The starting design is a 76-residue minibinder of three helices, set against a head-tail connector protein from Bacteroides. Every structure and binding outcome here is predicted by computation, and none has been measured.

Target: MSELRVVTLDELKAQMRVDFEDEDDIITLYGSAAEDAIIEGTHRTLDELKRMGYAEKNGGSQEGELFPDRLKLAILILAAHNYRNREPVASVAQNSVPYSLEVYCKPYRKLTDREV

Starting design: HNLSKKEEEEIIKKRIIRYEKMMASGKLSKEEEKAIGEDIIKISEEHPELALFIVDAILTGFIIGEEKKEEEAKNN

In silico complex, binder last:
């Protein structure tokens, strides 16, 4: 069963520009998959990311938990992308960021290393 | 205007990369970070074909930023 750990259903629906409830279950699935994909892509645990996000906003303090805002944005963009480009319903499946990003970002992955 | 679609796309991609490098630097005010985040959202809405590029840039910038912090910690 898919559960959201970082973003809310309302945030996902706002990103997708959806204002109806008929697809709440599938939108939650896309959101949960995007959360898994982004977290895996950082090679960190959710708890590590929350401490890192809190420390960033609080002078290095590790006393609280706050998921990094920039990674949350990535989750929302990815979820909306996959929702917009979804396969036929019978095969909504997979949750691997490396595969998904590899397929869509092939030879241009190194643009951050190229001159600007 | 004078730019092809490919050239316009490359200009936008370079802007996204520049934003993520600025965000990874740790030198931005909270107001500047918010403004950049809002512009990234606007770009993602106006150019849905760039969604995966933006996600990759954010992840790459996050990873590079963490590597810089680890290197600085070792040098202390």
């Amino acid at each position: 069963m898919s559960e959201l750990r970082v973003v809310t259903l309302d945030e996902l629906k706002a990103q997708m520009r959806v204002d109806f409830e008929d697809e709440d279950d599938i939108i939650t699935l896309y959101g949960s998959a995007a959360e898994d994909a982004i977290i895996e892509g950082t090679h960190r645990t959710l708890d590590e990311l929350k401490r890192m996000g809190y420390a960033e906003k609080n002078g290095g303090s590790q006393e609280g938990e706050l998921f990094p805002d920039r990674l949350k944005l990535a989750i929302l963009i990815l979820a909306a992308h996959n929702y917009r480009n979804r396969e036929p319903v019978a095969s909504v499946a997979q949750n691997s960021v490396p595969y998904s990003l590899e397929v869509y970002c092939k030879p241009y992955r190194k643009l951050t290393d190229r001159e600007v | 205007h004078n730019l092809s679609k490919k050239e316009e796309e490359e200009i936008i991609k370079k802007r996204i990369i520049r934003y993520e490098k600025m965000m990874a630097s740790g030198k931005l005010s909270k107001e500047e970070e918010k403004a950049i985040g809002e512009d990234i959202i606007k770009i993602s809405e106006e150019h849905p074909e760039l969604a995966l590029f933006i996600v990759d840039a954010i992840l790459t910038g996050f990873i590079i930023g963490e590597e810089k912090k680890e290197e600085e910690a070792k040098n202390n």

Binder helix 3 lies along a largely hydrophobic face of the target. Its A51 and L52 meet target H81, V55 meets I77 and L78, and I58 meets R70, L73 and A74. Further along, binder L59 rests against target I38, and binder F62 sits among target T42, L49, M52 and L71. Helix 2 runs alongside, bringing I40 and I41 to target L73 and S44 to target I77, while M23 of helix 1 leans on target R70. Binder E20, E45 and E70 form salt bridges with target R70, R17 and R44, respectively. Each mutant is made from the best design so far, the incumbent, and compared with it. All mutations are in the binder.

P48→E is predicted to be neutral. The proline, in the loop before helix 3, only grazes target H81, whereas the glutamate lies against target R84 and forms a salt bridge with it. The pose shifts, bringing binder A57 to target Y104 and binder L59 to target G41. The new charge pair brings no net gain, perhaps because water competes well for charges at the edge of an interface.

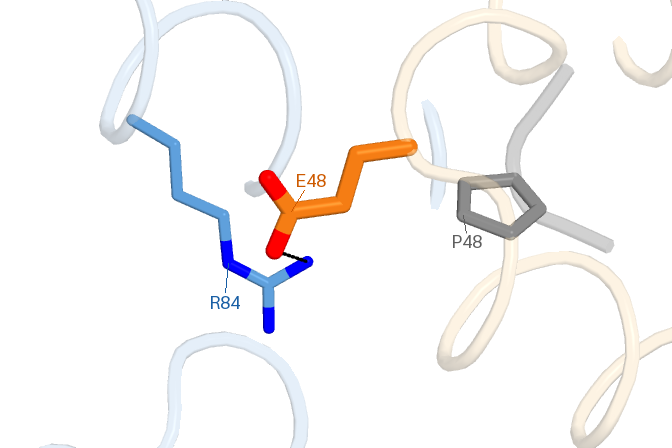
P48→E beside target R84, with the old side chain in gray, the new one in orange and the target in blue. In every panel, a dashed line is a polar contact in that particular model; the text follows the consensus of the predictions, so the two can differ.

A51→V also comes out neutral in the prediction. Valine keeps alanine's contact with target H81 and extends to I77. As the binder resettles, its I63 finds target T42, but its L52 leaves H81 and its V55 leaves I77. The extra bulk appears to redistribute the packing without improving it.

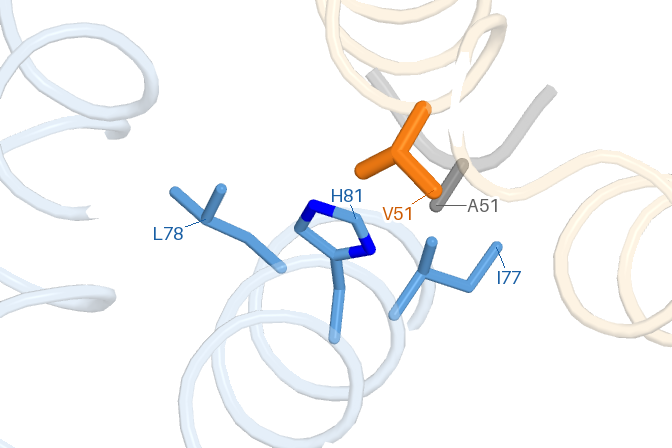
A51→V with target I77, L78 and H81.

M23→K is predicted to be strongly deleterious. The methionine lies against target R70, and with lysine in its place the binder cannot be positioned with confidence. A plausible cause is that a nonpolar neighbor of the arginine has become a like charge, though there are no reliable new contacts to confirm this.

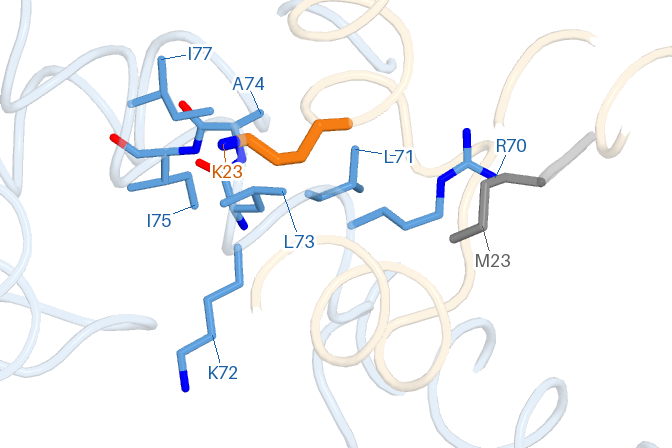
M23→K laid onto the incumbent's pose, near target R70, L73 and A74.

For I54→P, the prediction is severely deleterious. The isoleucine hardly reaches target I77, yet the mutant yields no dependable complex. Proline has no backbone NH for a helical hydrogen bond, so the damage probably comes from distorting helix 3 more than from losing so faint a contact.

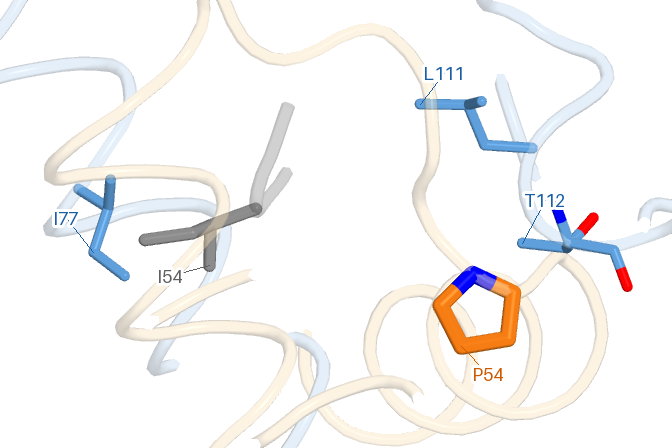
I54→P laid onto the incumbent's pose, with target I77, L111 and T112.

Shortening E45→D is predicted to be neutral. Aspartate forms the same salt bridge with target R17 that glutamate does. The arginine is long and sits in a target loop, which may let it accommodate either length of acid.

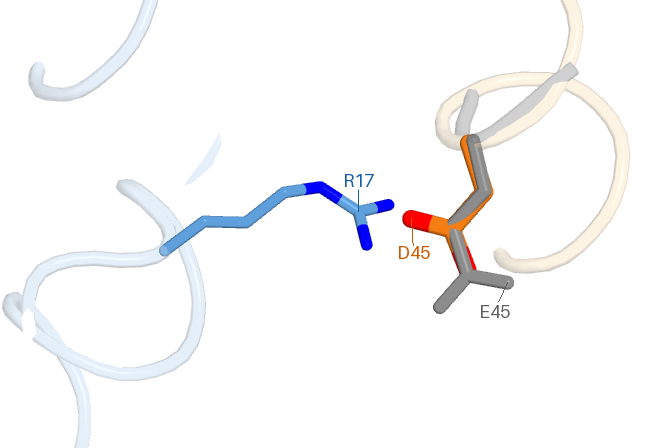
E45→D and target R17, with the old binder laid onto the new pose.

T60→D has a neutral predicted effect. The threonine has no consistent partner on the target. In the mutant's altered pose, the aspartate makes a hydrogen bond involving backbone with target Y108. That bond may do no more than repay the cost of drawing a charged group partly out of water.

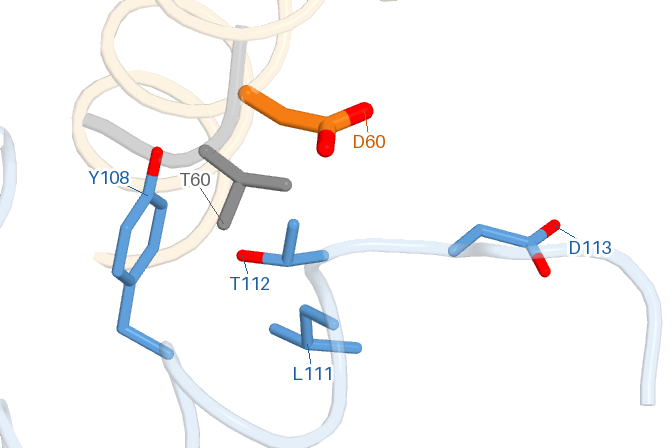
T60→D with target Y108, L111, T112 and D113.

The mutant F62→K is computed to be strongly deleterious. Phenylalanine fills the mostly nonpolar pocket made by target T42, L49, M52 and L71. Lysine gives up all of this and ends up against target R70, positive charge beside positive charge. The binder moves, and its E33 is no longer near the like-charged target E56, but any relief from that is evidently outweighed.

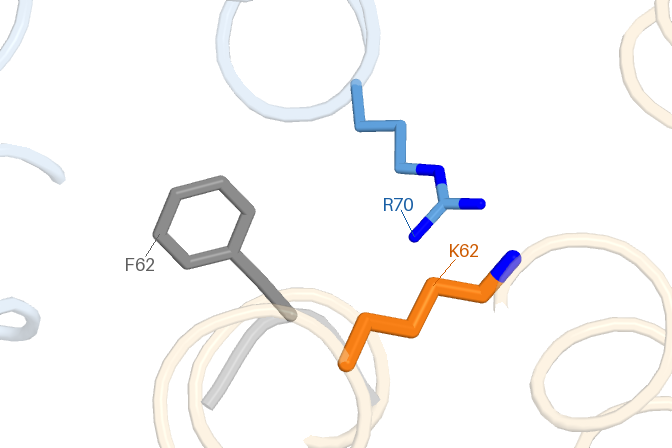
F62→K and target R70, with the old binder laid onto the new pose.

With the opposite charge, F62→E is predicted to be deleterious, though less so than the lysine. Glutamate also abandons the pocket in a shifted pose, forming a salt bridge with target R70 while coming close to the acidic target E56. Since both charges do harm, the likely common cause is the loss of the ring's hydrophobic packing. Pairing with R70 may explain why the acid suffers less.

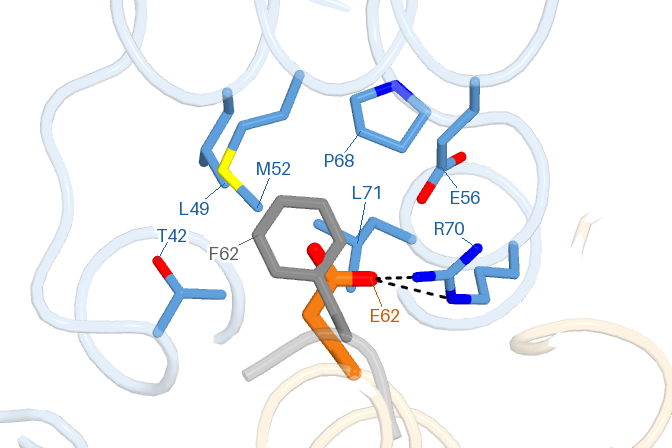
F62→E with target T42, L49, M52, E56, R70 and L71.

E45→S is predicted to be neutral. The pose adjusts, and the salt bridge to target R17 becomes a hydrogen bond from the serine. Together with the aspartate mutant, this suggests that the position does not need a negative charge and that a small polar side chain serves as well.

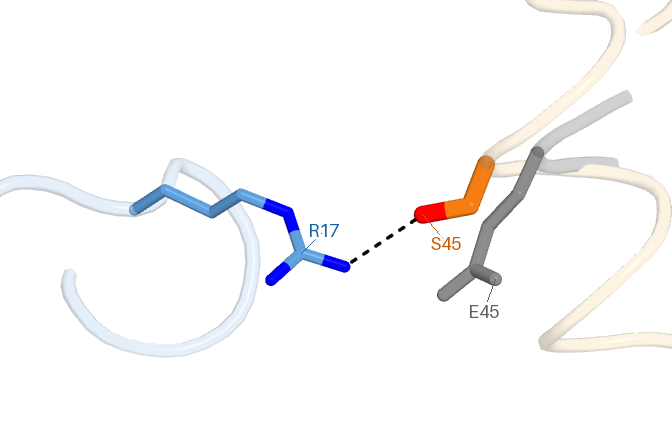
E45→S next to target R17.

The prediction for G61→D is neutral too. Glycine just brushes target R70, and aspartate forms a salt bridge with it. In the shifted complex, binder E33 leaves target E56 and pairs with target K57, but binder E66 now approaches E56. One repulsion replaces another, and the added charge pairs bring no overall advantage.

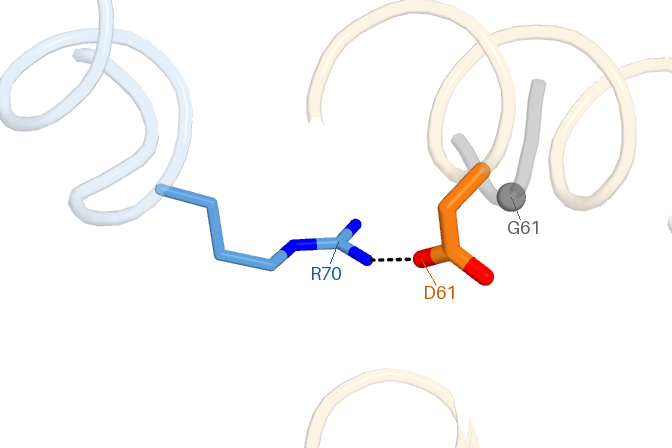
G61→D next to target R70.

P48→S registers as neutral in the model. Like the proline, serine makes only glancing contact with target H81. The binder moves and its E33 gains a salt bridge to target K57, to no net effect. The loop does not seem to depend on proline's rigidity.

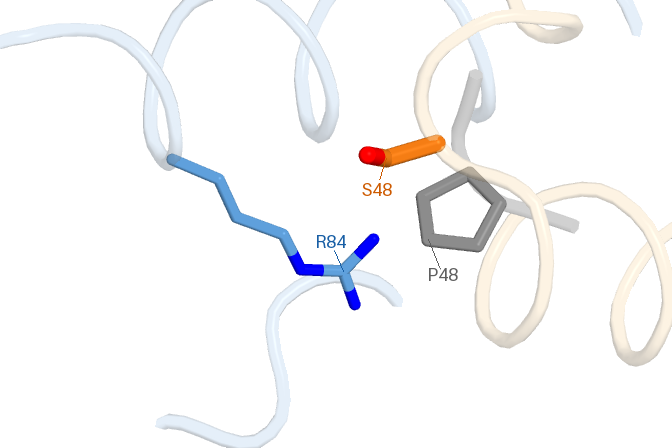
P48→S with target R84.

Exchanging isomers, L52→I, is predicted to be neutral. Leucine touches target H81 and Y104, while isoleucine keeps H81 and trades Y104 for V97. With the change of pose, binder D56 comes against target L101 and binder E33 draws away from target E56. One hydrophobic partner seems to stand in for another.

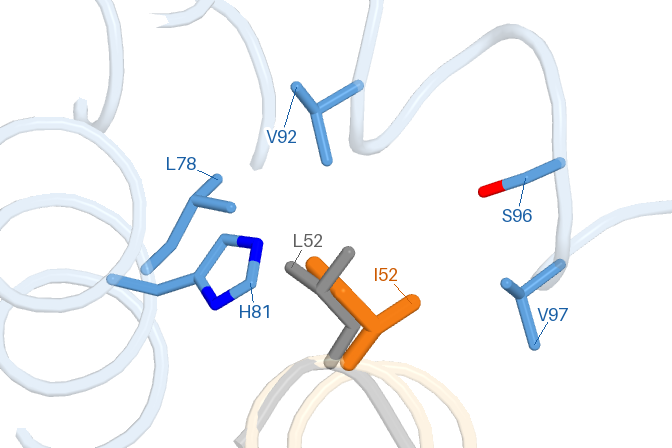
L52→I with target L78, H81 and V97, the old binder laid onto the new pose.

P48→A gives a neutral prediction. Alanine skims target H81 as proline does, and a shift in pose brings binder L59 to target G41. Acidic, polar and small nonpolar replacements all perform alike here, so this loop side chain probably contributes little to the interface.

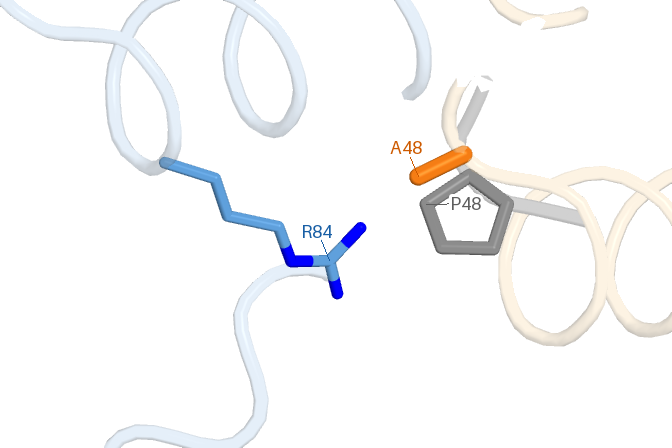
P48→A with target R84.

E20→F is expected to be neutral for binding. The salt bridge with target R70 disappears, and the ring finds no lasting contact of its own. The binder repositions, with its L59 meeting target G41 and its E33 nearing the like-charged target D69. The bridge looks dispensable, and a large hydrophobic side chain seems to add nothing when it has no surface to cover.

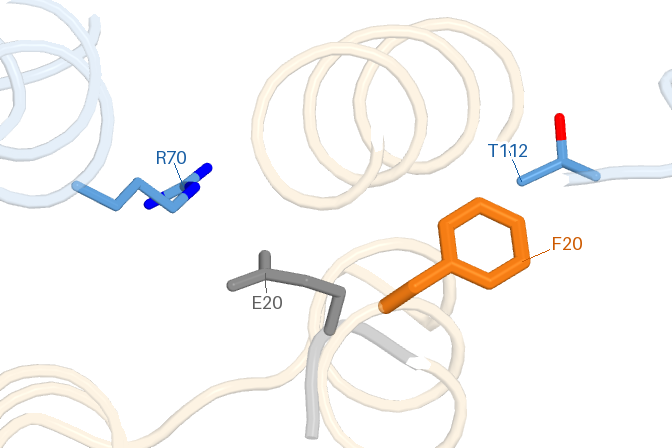
E20→F with target R70 and T112.

A51→L is predicted to be deleterious. Leucine keeps alanine's contact with target H81 and adds L78, but the binder is displaced. Its S44 loses target I77 and its L52 loses H81, while its I41 picks up target Q15 and I77 and its F62 picks up R70. Since valine is tolerated, the space here probably accepts only a small side chain, and the longer leucine forces a poorer fit around it.

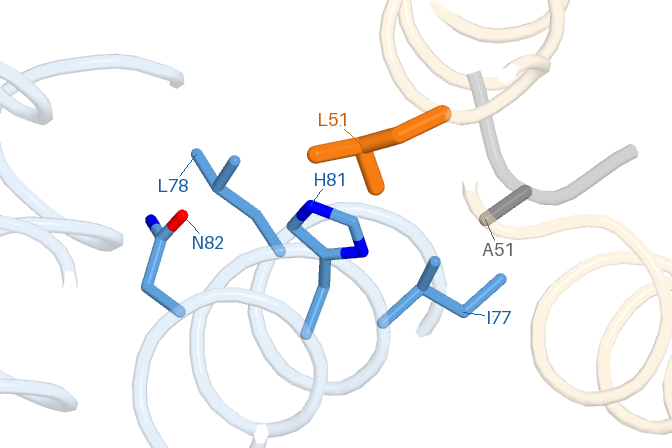
A51→L with target I77, L78, H81 and N82.

E33→A comes out as neutral in the prediction. The glutamate sits near target E56, an apparently unfavorable pairing, and in the adjusted pose the alanine has no regular contact with the target. Removing the like charge does not help, which suggests that the repulsion is weak, perhaps screened by solvent.

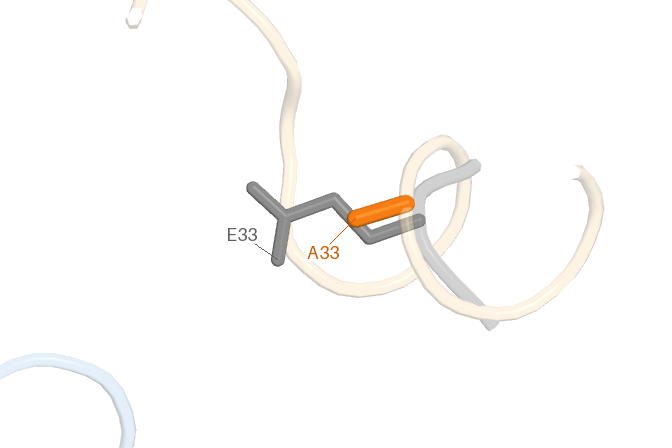
E33→A with the old binder laid onto the new pose, where no target residue is close enough to be drawn.

V55→P is predicted to be highly deleterious. Valine nestles against target I77 and L78 in the middle of the interface, and the proline mutant has no trustworthy binding geometry. As at binder position 54, a disrupted helix 3 is the likely cause, here possibly compounded by the loss of valine's packing.

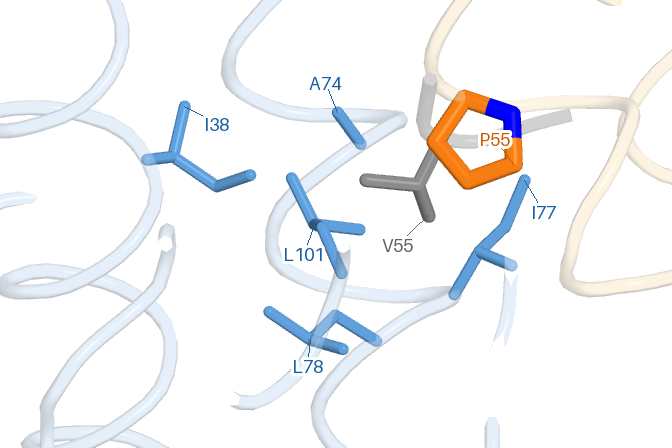
V55→P laid onto the incumbent's pose, with target I38, A74, I77, L78 and L101.

D56→M is predicted to be beneficial. The aspartate makes only marginal contact with target C105, whereas methionine settles against L101, Y104 and C105. A flexible, nonpolar side chain presumably suits this hydrophobic stretch of target helix better than a short acid that needs water. The pose changes as well: binder F53 reaches target Y108, binder I63 reaches target T42, and binder I58 lets go of target L73. Binder E33 takes over the salt bridge to target R70 from E20. This mutant becomes the incumbent.

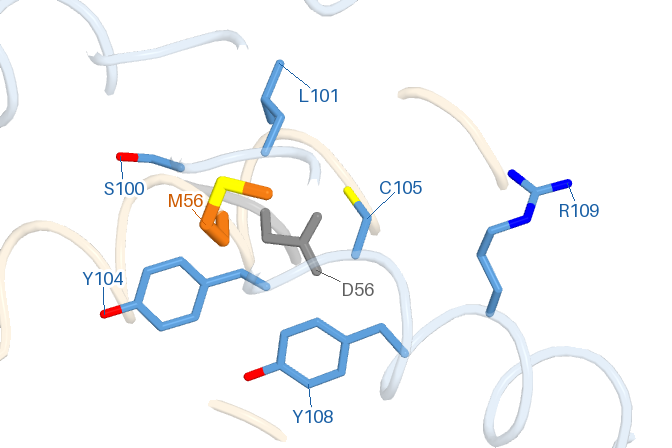
D56→M with target L101, Y104, C105 and Y108.

G37→L, made on the incumbent carrying M56, is predicted to be beneficial. Glycine, with no side chain, scarcely reaches target L73. Leucine spans the gap from helix 2 to lie against target D69, R70 and L73, and binder L59 moves from target I38 to T42. The gain probably comes from covering L73 and the nonpolar parts of the two charged side chains, and replacing a glycine may also steady the helix. The mutation is carried forward.

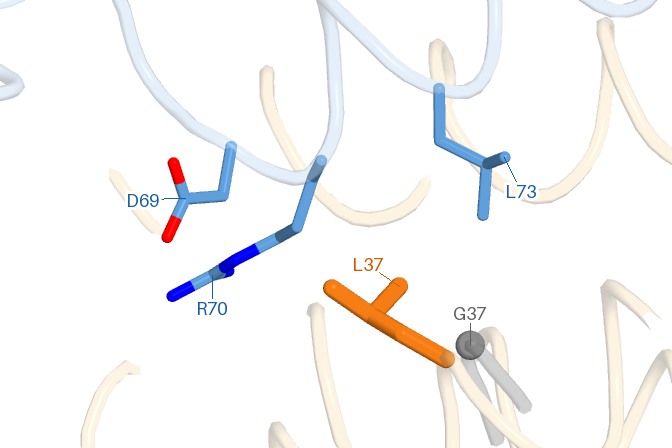
G37→L with target D69, R70 and L73.

The best design overall carries D56→M and G37→L. It is predicted to be much better than the starting design, and its interface is modelled with confidence.

Final design: HNLSKKEEEEIIKKRIIRYEKMMASGKLSKEEEKAILEDIIKISEEHPELALFIVMAILTGFIIGEEKKEEEAKNN

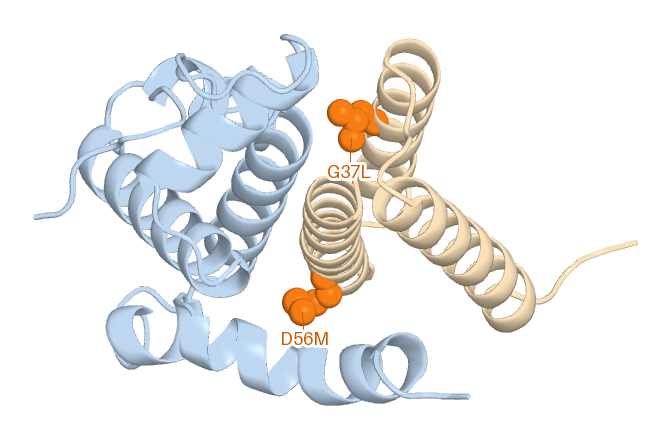
The whole final complex, with the target in pale blue, the binder in pale orange and the side chains that differ from the start as orange spheres.

Against this target, the predictions favor an unbroken helix 3 that presents nonpolar side chains to the target's helices. Binder position 62 wants a large hydrophobe such as phenylalanine for the pocket of target T42, L49, M52, P68 and L71. Binder V55 covers target A74, I77 and L78, with I58 and L59 continuing the stripe. Position 56 does better with methionine, which in the final complex lies against target L101, C105 and Y108. Position 52 takes leucine or isoleucine beside target H81, and position 51 is best kept as small as alanine or valine. On the flanking helices, the predictions favor leucine at 37, joining I40 and I41 around target L73, and the uncharged methionine at 23 beside target R70.

The polar rim is more forgiving. Binder positions 20, 33, 45, 48, 60 and 61 accept the replacements tried, and no mutation that puts a new salt bridge at the mutated position improves the prediction. The changes to avoid are proline within helix 3, either charge at 62, lysine at 23 and leucine at 51. The predicted gains come where a glycine or a short acid faces nearby nonpolar target surface and is replaced by a hydrophobic side chain long enough to cover it.